# Designing a minibinder against an exonuclease domain-containing protein

The target is an exonuclease domain-containing protein from the PVC group, possibly a single domain of it.

Target sequence: MEFVAIDFETTGYENGGANEPWQLGAAVVRDFKIVETHEWFFGTPLTPEAEPLMAQWDAFYPVLAGRRLVAHNIATERTILTRIAPLTQWGPWVDTLKLARARYPRLPSYALGELCAMFGCVPQMEGRTWHDGLYDAVACAELALHIAAWDFAAEGLAC

Starting binder sequence: GWEWLVPLPPKSARSLAKYMAKNPDWGEEARREFEEVVAAGENPEVAEAARTVIDLLDEIEAQ

Computed backbone of the complex, before any changes:
Amino acid sequence: MEFVAIDFETTGYENGGANEPWQLGAAVVRDFKIVETHEWFFGTPLTPEAEPLMAQWDAFYPVLAGRRLVAHNIATERTILTRIAPLTQWGPWVDTLKLARARYPRLPSYALGELCAMFGCVPQMEGRTWHDGLYDAVACAELALHIAAWDFAAEGLAC
Amino acid sequence: GWEWLVPLPPKSARSLAKYMAKNPDWGEEARREFEEVVAAGENPEVAEAARTVIDLLDEIEAQ
Repeated sequence: MEFVAIDFETTGYENGGANEPWQLGAAVVRDFKIVETHEWFFGTPLTPEAEPLMAQWDAFYPVLAGRRLVAHNIATERTILTRIAPLTQWGPWVDTLKLARARYPRLPSYALGELCAMFGCVPQMEGRTWHDGLYDAVACAELALHIAAWDFAAEGLAC
Repeated sequence: GWEWLVPLPPKSARSLAKYMAKNPDWGEEARREFEEVVAAGENPEVAEAARTVIDLLDEIEAQ
């Protein structure tokens, strides 16, 4: 089991401009475990103090490129990556929102935090909570592992 | 239906029961449906999983 879970935190479209990322969180999963975590903060017109996203390209691109990418409701993440690197083959993509809706019908919510509360995969990270890009990426990775563990257990044949 | 309850790892069953206790609008509806699954007994594995969650919920509410 190998993938990278990601979460962009963004400005929204409020100032008539594009939806600009100001934080990227990444949780790298190998062998059914999170083995690395990364985060980057990007300068935007609203937050010019950080280096621009493209000035940090060489730092985050190798973490994401050529990897299965996981996000909760992938539309934002896919749109941003496609916009900044339209010639890069991103993915394949896995959307934990779609997986949870298909696998676990009839839940009262499919918000990432609610799913994590239901299934016992809320991250324990000192000083961090929901809407922090790294926290959300870790939560998404844990949720993906939970969904995969359930499927493997259903198909889990002993050797 | 509720076939997705199988398999239900013990940690997930406890988390789901805790969630049901904290969110009673959905939790009470789900409990009633789990009780119906147990009573009907049409799928023994799903009924066992539903019973497990109900028992954990009762344990939580007794504290």

All structures and outcomes here are computed predictions, and none has been confirmed by experiment.

## Round 1: Y19F

What does Y19F, in the binder's second helix, do to the starting design, our first reference?

It is expected to hurt. Y19 rests against target P108 and M118 and hydrogen-bonds to target E114. Phenylalanine keeps the ring but lacks the hydroxyl, so losing that bond is the likely cost, although the variant cannot be placed reliably on the target. The reference stays.

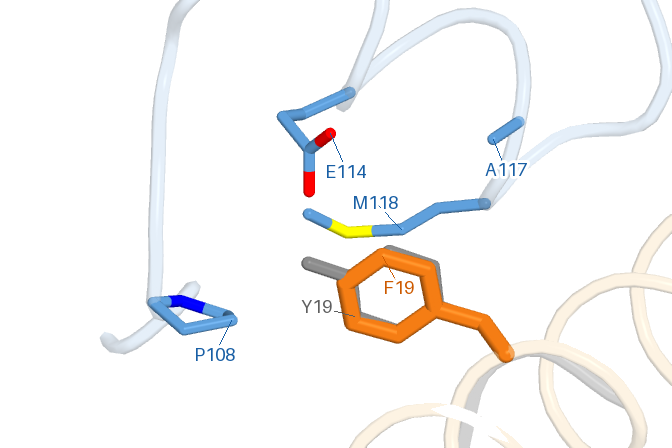
Y19F beside target P108, E114 and M118, with the old side chain gray, the new one orange and target residues blue. In every panel, a dashed line is a polar contact in that particular model; the text counts only contacts that most of the models share.

## Round 2: W26L

How does the binder fare with W26L in its third helix?

This is expected to hurt badly, and is dropped. W26 covers target L107 and P108 and hydrogen-bonds to the backbone of target R106. The variant's position is uncertain, but leucine plausibly falls short because it is smaller and has no ring NH to donate.

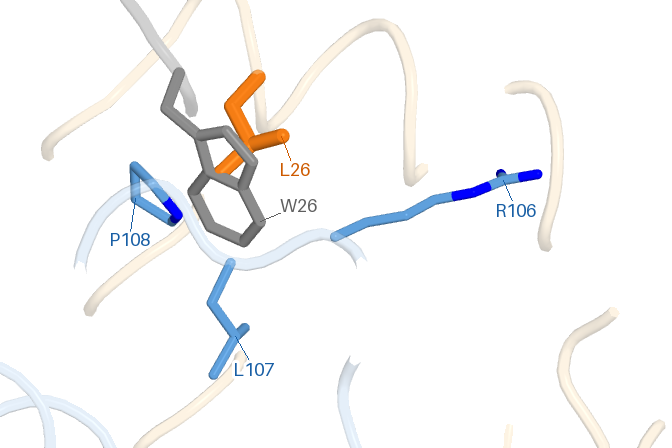
W26L with target R106, L107 and P108.

## Round 3: S12D

What follows from S12D in the second helix?

The change is expected to hurt greatly, so serine stays. S12 only grazes target M118, F119 and H146. No dependable complex emerges with aspartate, whose charge may be costly to bury beside this largely nonpolar patch.

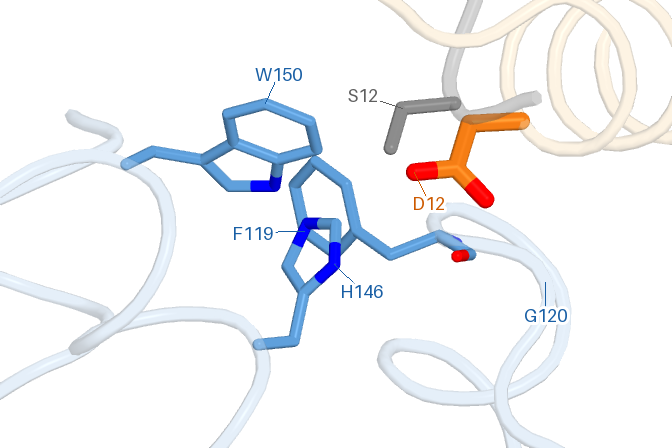
S12D near target F119, G120, H146 and W150.

## Round 4: V46L/E61L

What is the effect of V46L/E61L, both in the fourth helix?

Together they are expected to help, and this becomes the reference. Neither position touches the target consistently, before or after, and a backbone hydrogen bond from binder P7 to target W150 disappears. The contacts do not explain the gain, and neither change can be credited alone.

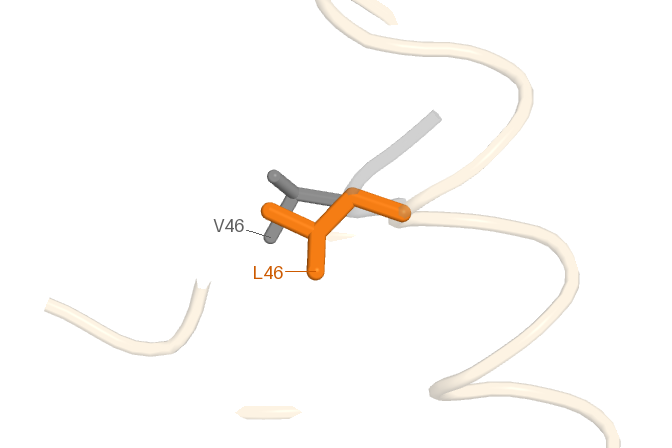
V46L, with no target residue close enough to draw.

## Round 5: L8F/L16E

What happens when L8F, in a loop, accompanies L16E in the second helix?

The pair is expected to hurt severely and is discarded. L8 has no lasting target contact here, while L16 forms a backbone-to-backbone hydrogen bond with target M118. A charge beside that methionine may be unfavorable, but the variant has no reliable placement and either change could be responsible.

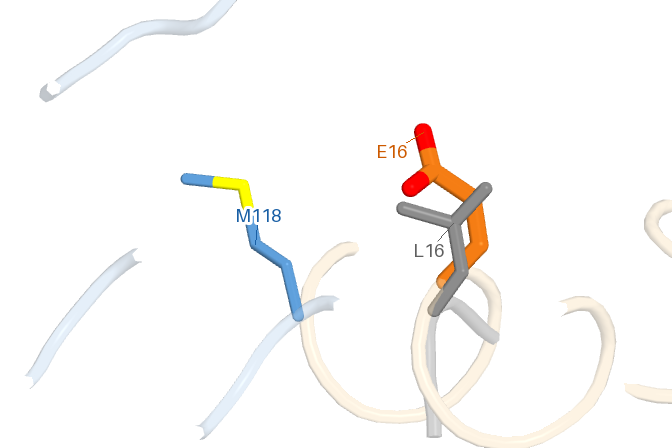
L16E beside target M118, with the variant laid onto the earlier design's pose.

## Round 6: E33K

How does E33K, in the third helix, compare with the reference?

Reversing this charge is expected to hurt a great deal. E33 forms a salt bridge with target R106, so lysine probably replaces attraction with repulsion, though the resulting arrangement is unresolved. Glutamate is kept.

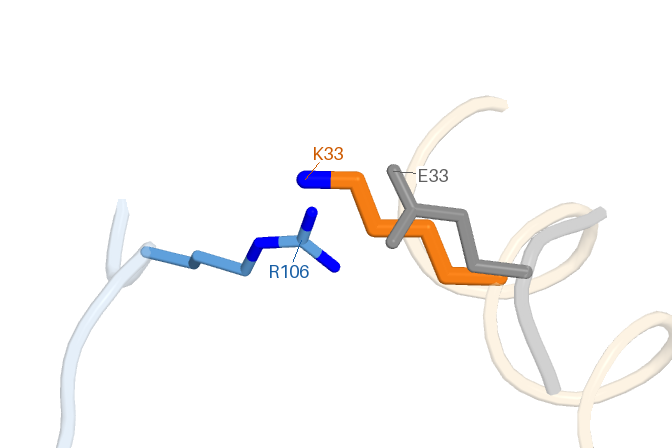
E33K and target R106, with the variant superimposed on the earlier design's pose.

## Round 7: K11F/S15D

What does K11F/S15D do in the second helix?

It is expected to hurt sharply and is set aside. In the reference, K11 and S15 both hydrogen-bond to the backbone of target G120, and S15 lies against target F119. F11 loses steady contact, while D15 merely rests on G120. Binder S12 also loses its backbone hydrogen bond and packing with target F119, though binder W4 gains contact with target P105. A weakened hold on F119 and G120 may explain the result.

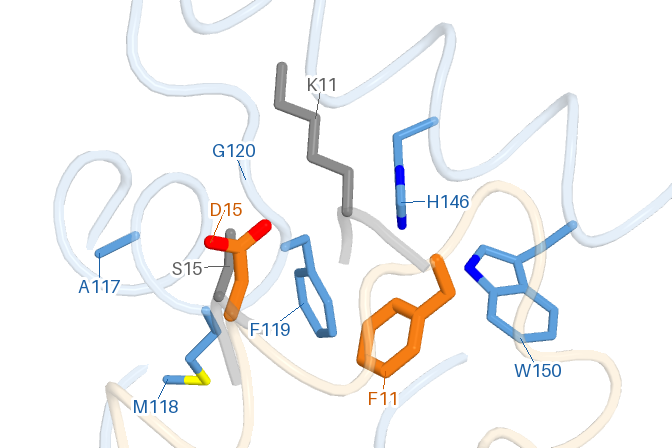
K11F/S15D around target M118, F119, G120 and H146.

## Round 8: I60T

What comes of I60T in the fourth helix?

It is expected to help, and joins the reference. Threonine is smaller and more polar than isoleucine, but neither makes steady contact with the target, so the interface offers no explanation.

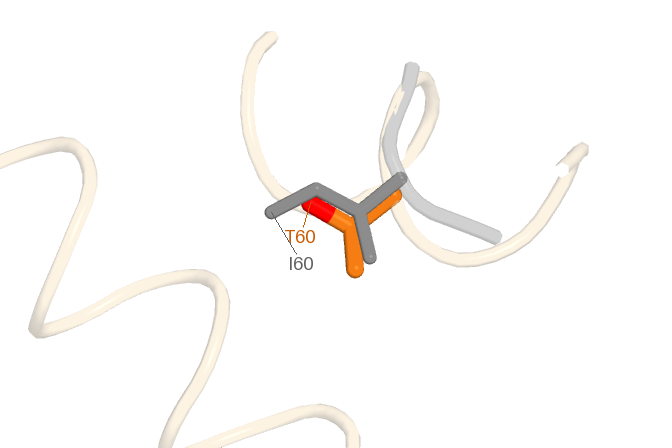
I60T, with no target residue near enough to be shown.

## Round 9: S15A/K18E

How does the second helix respond to S15A/K18E?

The pair is expected to make little difference and is not adopted. A15 sits against target F119 just as serine does. Position 18 stays clear of the target with either charge.

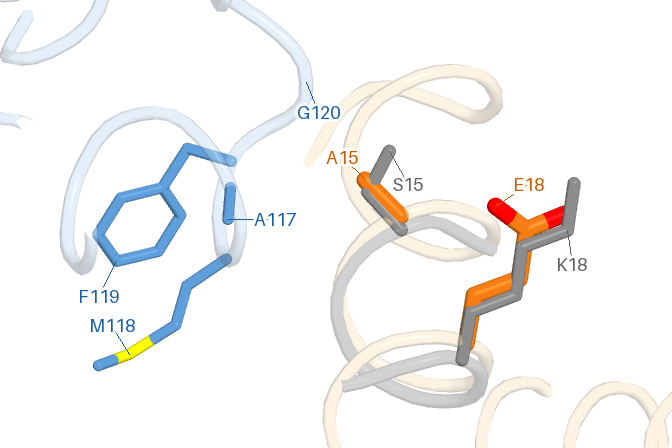
S15A/K18E near target A117, M118, F119 and G120.

## Round 10: S15A

What does S15A do by itself?

Essentially no effect is expected, and the reference stands. Contact with target F119 persists, suggesting that a small side chain suffices here without a hydroxyl. Comparison with round 9 implies that K18E also matters little.

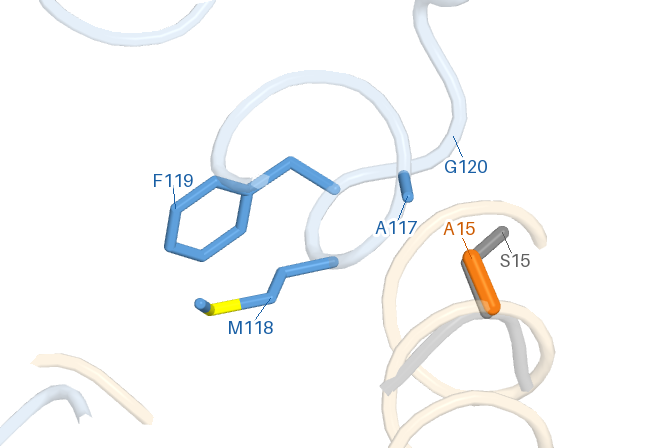
S15A with target A117, M118, F119 and G120.

## Round 11: L16Y

What is the result of L16Y in the second helix?

Tyrosine is expected to hurt heavily, so leucine remains. Y16 preserves the backbone hydrogen bond with target M118 and adds packing against target L107 and M118. However, binder W26 loses its contact with L107 and its hydrogen bond to the target R106 backbone. The larger ring seems to gain its contacts by displacing a more valuable neighbor.

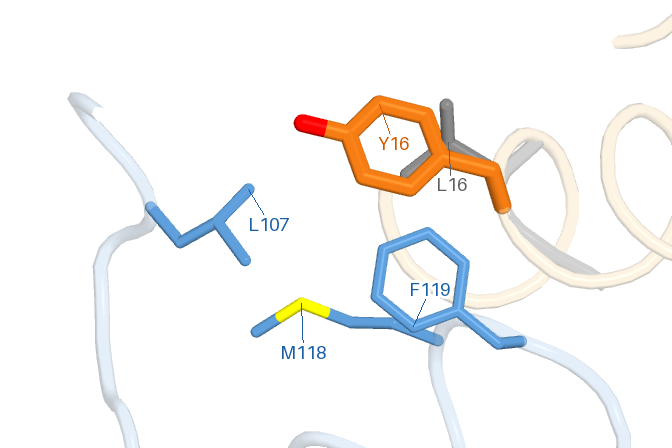
L16Y beside target L107, M118 and F119.

## Round 12: Y19P

How does Y19P affect the design?

It is expected to hurt badly and is rejected. Proline cannot reproduce tyrosine's reach across target P108 and M118 or its hydrogen bond to target E114, and it may distort the helix. These are inferences, as the variant has no trustworthy placement.

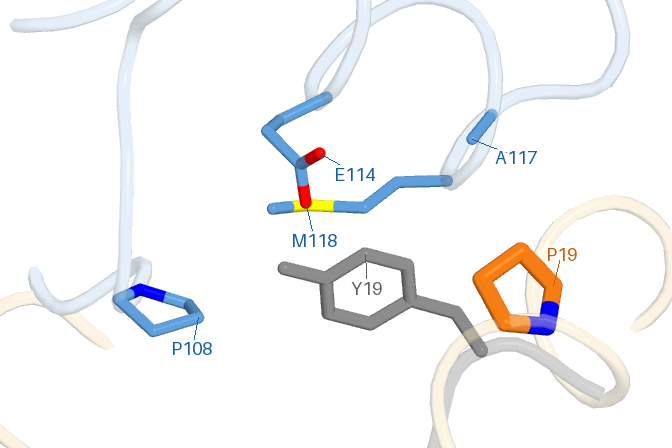
Y19P overlaid on the earlier design's pose, with target P108, E114, A117 and M118.

## Round 13: P7D/S15A/K18E

What happens when P7D, in the first helix, is combined with S15A/K18E?

The combination is expected to help, and all three changes enter the reference. P7 has no steady target contact by this stage, whereas D7 forms a salt bridge with target R103. A15 still meets target F119, and E18 stays off the interface. Since S15A/K18E was neutral against the same reference, the gain points to P7D, probably through its new charge pairing.

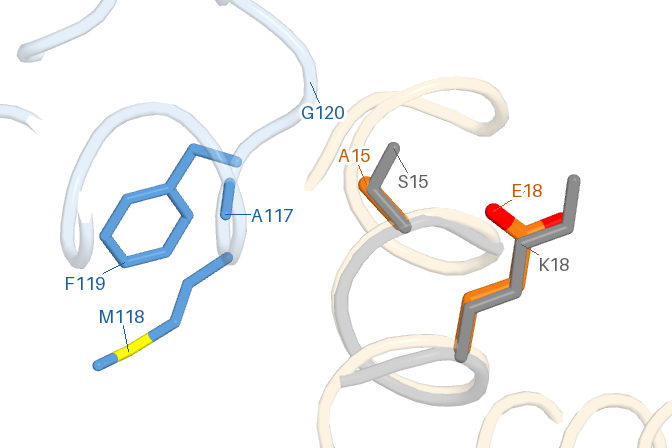
The S15A/K18E changes near target A117, M118, F119 and G120.

## Round 14: K11L/Y19M/E33L

How does K11L/Y19M/E33L, spanning the second and third helices, turn out?

This set is expected to hurt greatly and goes no further. L11 loses lysine's hold on target G120, and L33 loses the salt bridge to target R106. M19 still touches target P108 and M118, but gives up A117 and the hydrogen bond to E114.

Binder W4 and S12 also leave target F119, while W4 picks up target P105 and binder A15 picks up target A117. The lost polar contacts probably outweigh these additions, though no single change can be blamed.

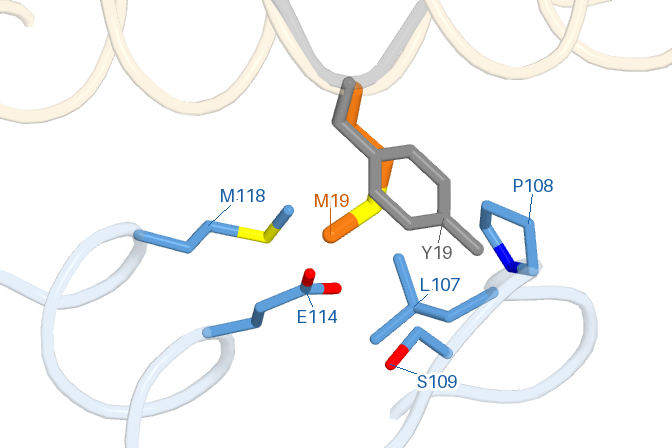
Y19M with target P108, E114 and M118, with the old binder laid onto the new pose.

## Round 15: L8F/L16D

What does L8F do when paired with L16D?

The two are expected to hurt severely, and both leucines stay. L8 now lies against target F119, and L16 retains its backbone bond with target M118. The variant cannot be positioned with confidence. As in round 5, the cause could be the bulkier ring, the acid or both.

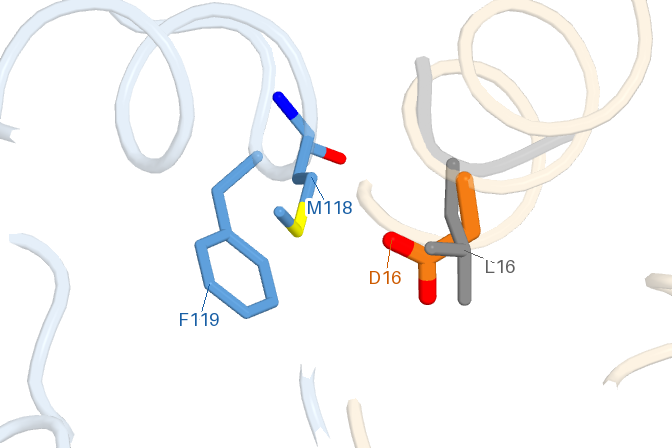
L16D near target M118 and F119, with the variant placed on the earlier design's pose.

## Round 16: S12W/Y19N

What follows from S12W/Y19N in the second helix?

These changes are expected to hurt a great deal and are abandoned. S12 nestles against target F119 and hydrogen-bonds to its backbone, where tryptophan may not fit. Asparagine is probably too short to replace Y19 across target P108, E114, A117 and M118. No reliable complex is available to check either idea.

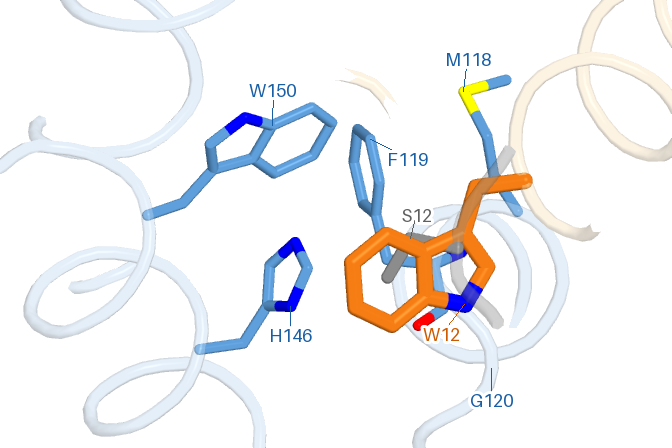
S12W among target M118, F119, G120, H146 and W150.

## Round 17: W2E

What is the effect of W2E in the binder's N-terminal loop?

It is expected to hurt, so tryptophan is retained. W2 lies against target R106, and E2 forms a salt bridge with it instead, while binder W4 loses contact with target L107. An exposed charge pair may be worth less here than the aromatic packing it replaces.

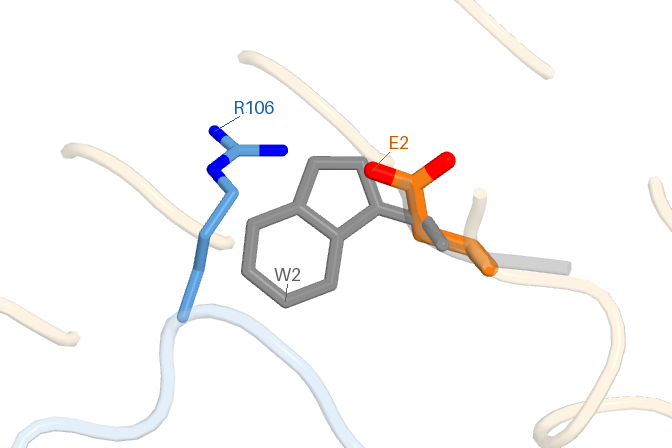
W2E beside target R106.

## Round 18: D7E/Y19L/E33Q

How does the binder fare with D7E/Y19L/E33Q, across its first three helices?

The trio is expected to hurt sharply and is not kept. E7 maintains the salt bridge to target R103, but L19 touches only target P108, and Q33 reduces the salt bridge with target R106 to a hydrogen bond. Binder K11 leaves target G120, and binder W4 trades target F119 for P105. New contacts from binder S12 and A15 to target M118 apparently cannot compensate.

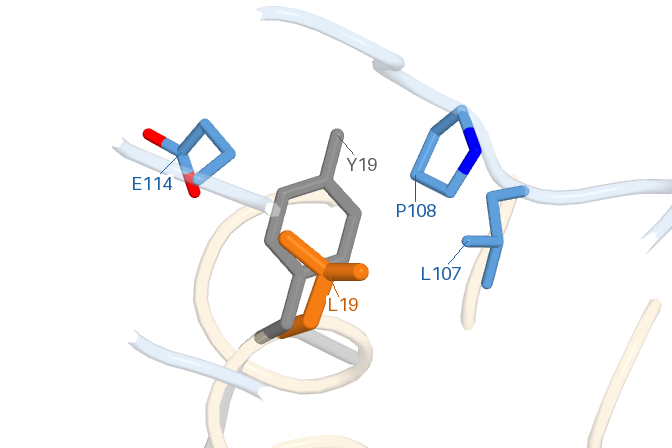
Y19L with target L107, P108 and E114, with the old binder superimposed on the new pose.

## Round 19: D7H/Y19R

What does D7H/Y19R do in the first and second helices?

It is expected to hurt heavily, leaving the reference in place. Histidine removes the negative charge that pairs with target R103. Arginine could in principle pair with target E114, but lacks tyrosine's ring for covering target P108, A117 and M118. The variant's placement is uncertain, and the two effects cannot be separated.

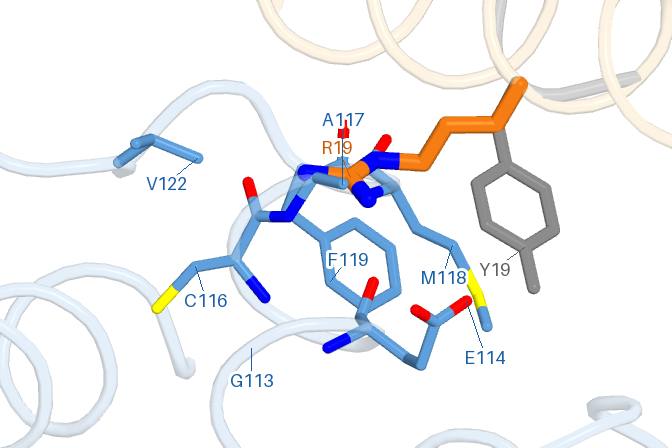
Y19R laid onto the earlier design's pose, near target E114, A117, M118 and F119.

## The final design and what the target favors

The best design comes from round 13 and carries P7D/S15A/K18E/V46L/I60T/E61L. It is predicted to be far better than the start, with a confidently modelled interface.

Final binder sequence: GWEWLVDLPPKSARALAEYMAKNPDWGEEARREFEEVVAAGENPELAEAARTVIDLLDETLAQ

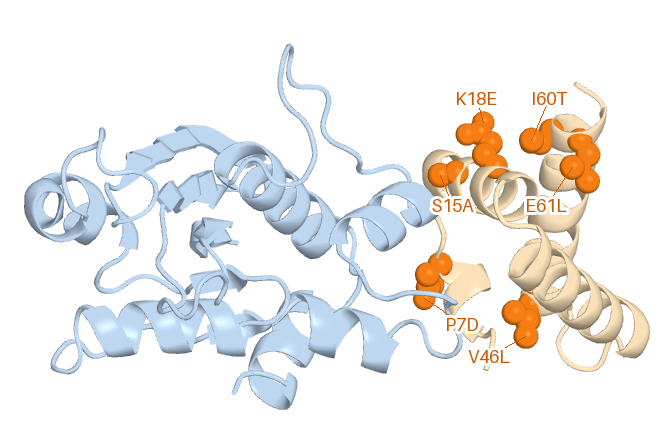
The final complex, with the target pale blue, the binder pale orange and side chains that differ from the start as orange spheres.

The predictions favor aromatic side chains on the target loop from Y104 to P108. Binder W26 covers target L107 and P108 and bonds to the R106 backbone, while binder W2 lies on R106. Binder W4 bridges target Y104, L107 and F119, although it is never varied. Binder Y19 combines ring packing with a hydrogen bond to target E114, and every design replacing it fares worse.

Acids are favored at binder positions 7 and 33, opposite target R103 and R106. Around target M118, F119 and G120, the preferred arrangement has serine at binder position 12, alanine or serine at 15, and leucine at 16. Binder L8 and K11 also make contacts there, though neither is tested alone. The gains in the binder's fourth helix remain unexplained by contacts.

The predictions argue against shrinking binder W26, removing the Y19 hydroxyl, making position 33 positive or crowding position 16. Acids at binder positions 12, 15 and 16 appear only in much poorer designs, with only S12D isolated. Even a new contact, as with W2E or L16Y, is disfavored when it costs neighboring packing.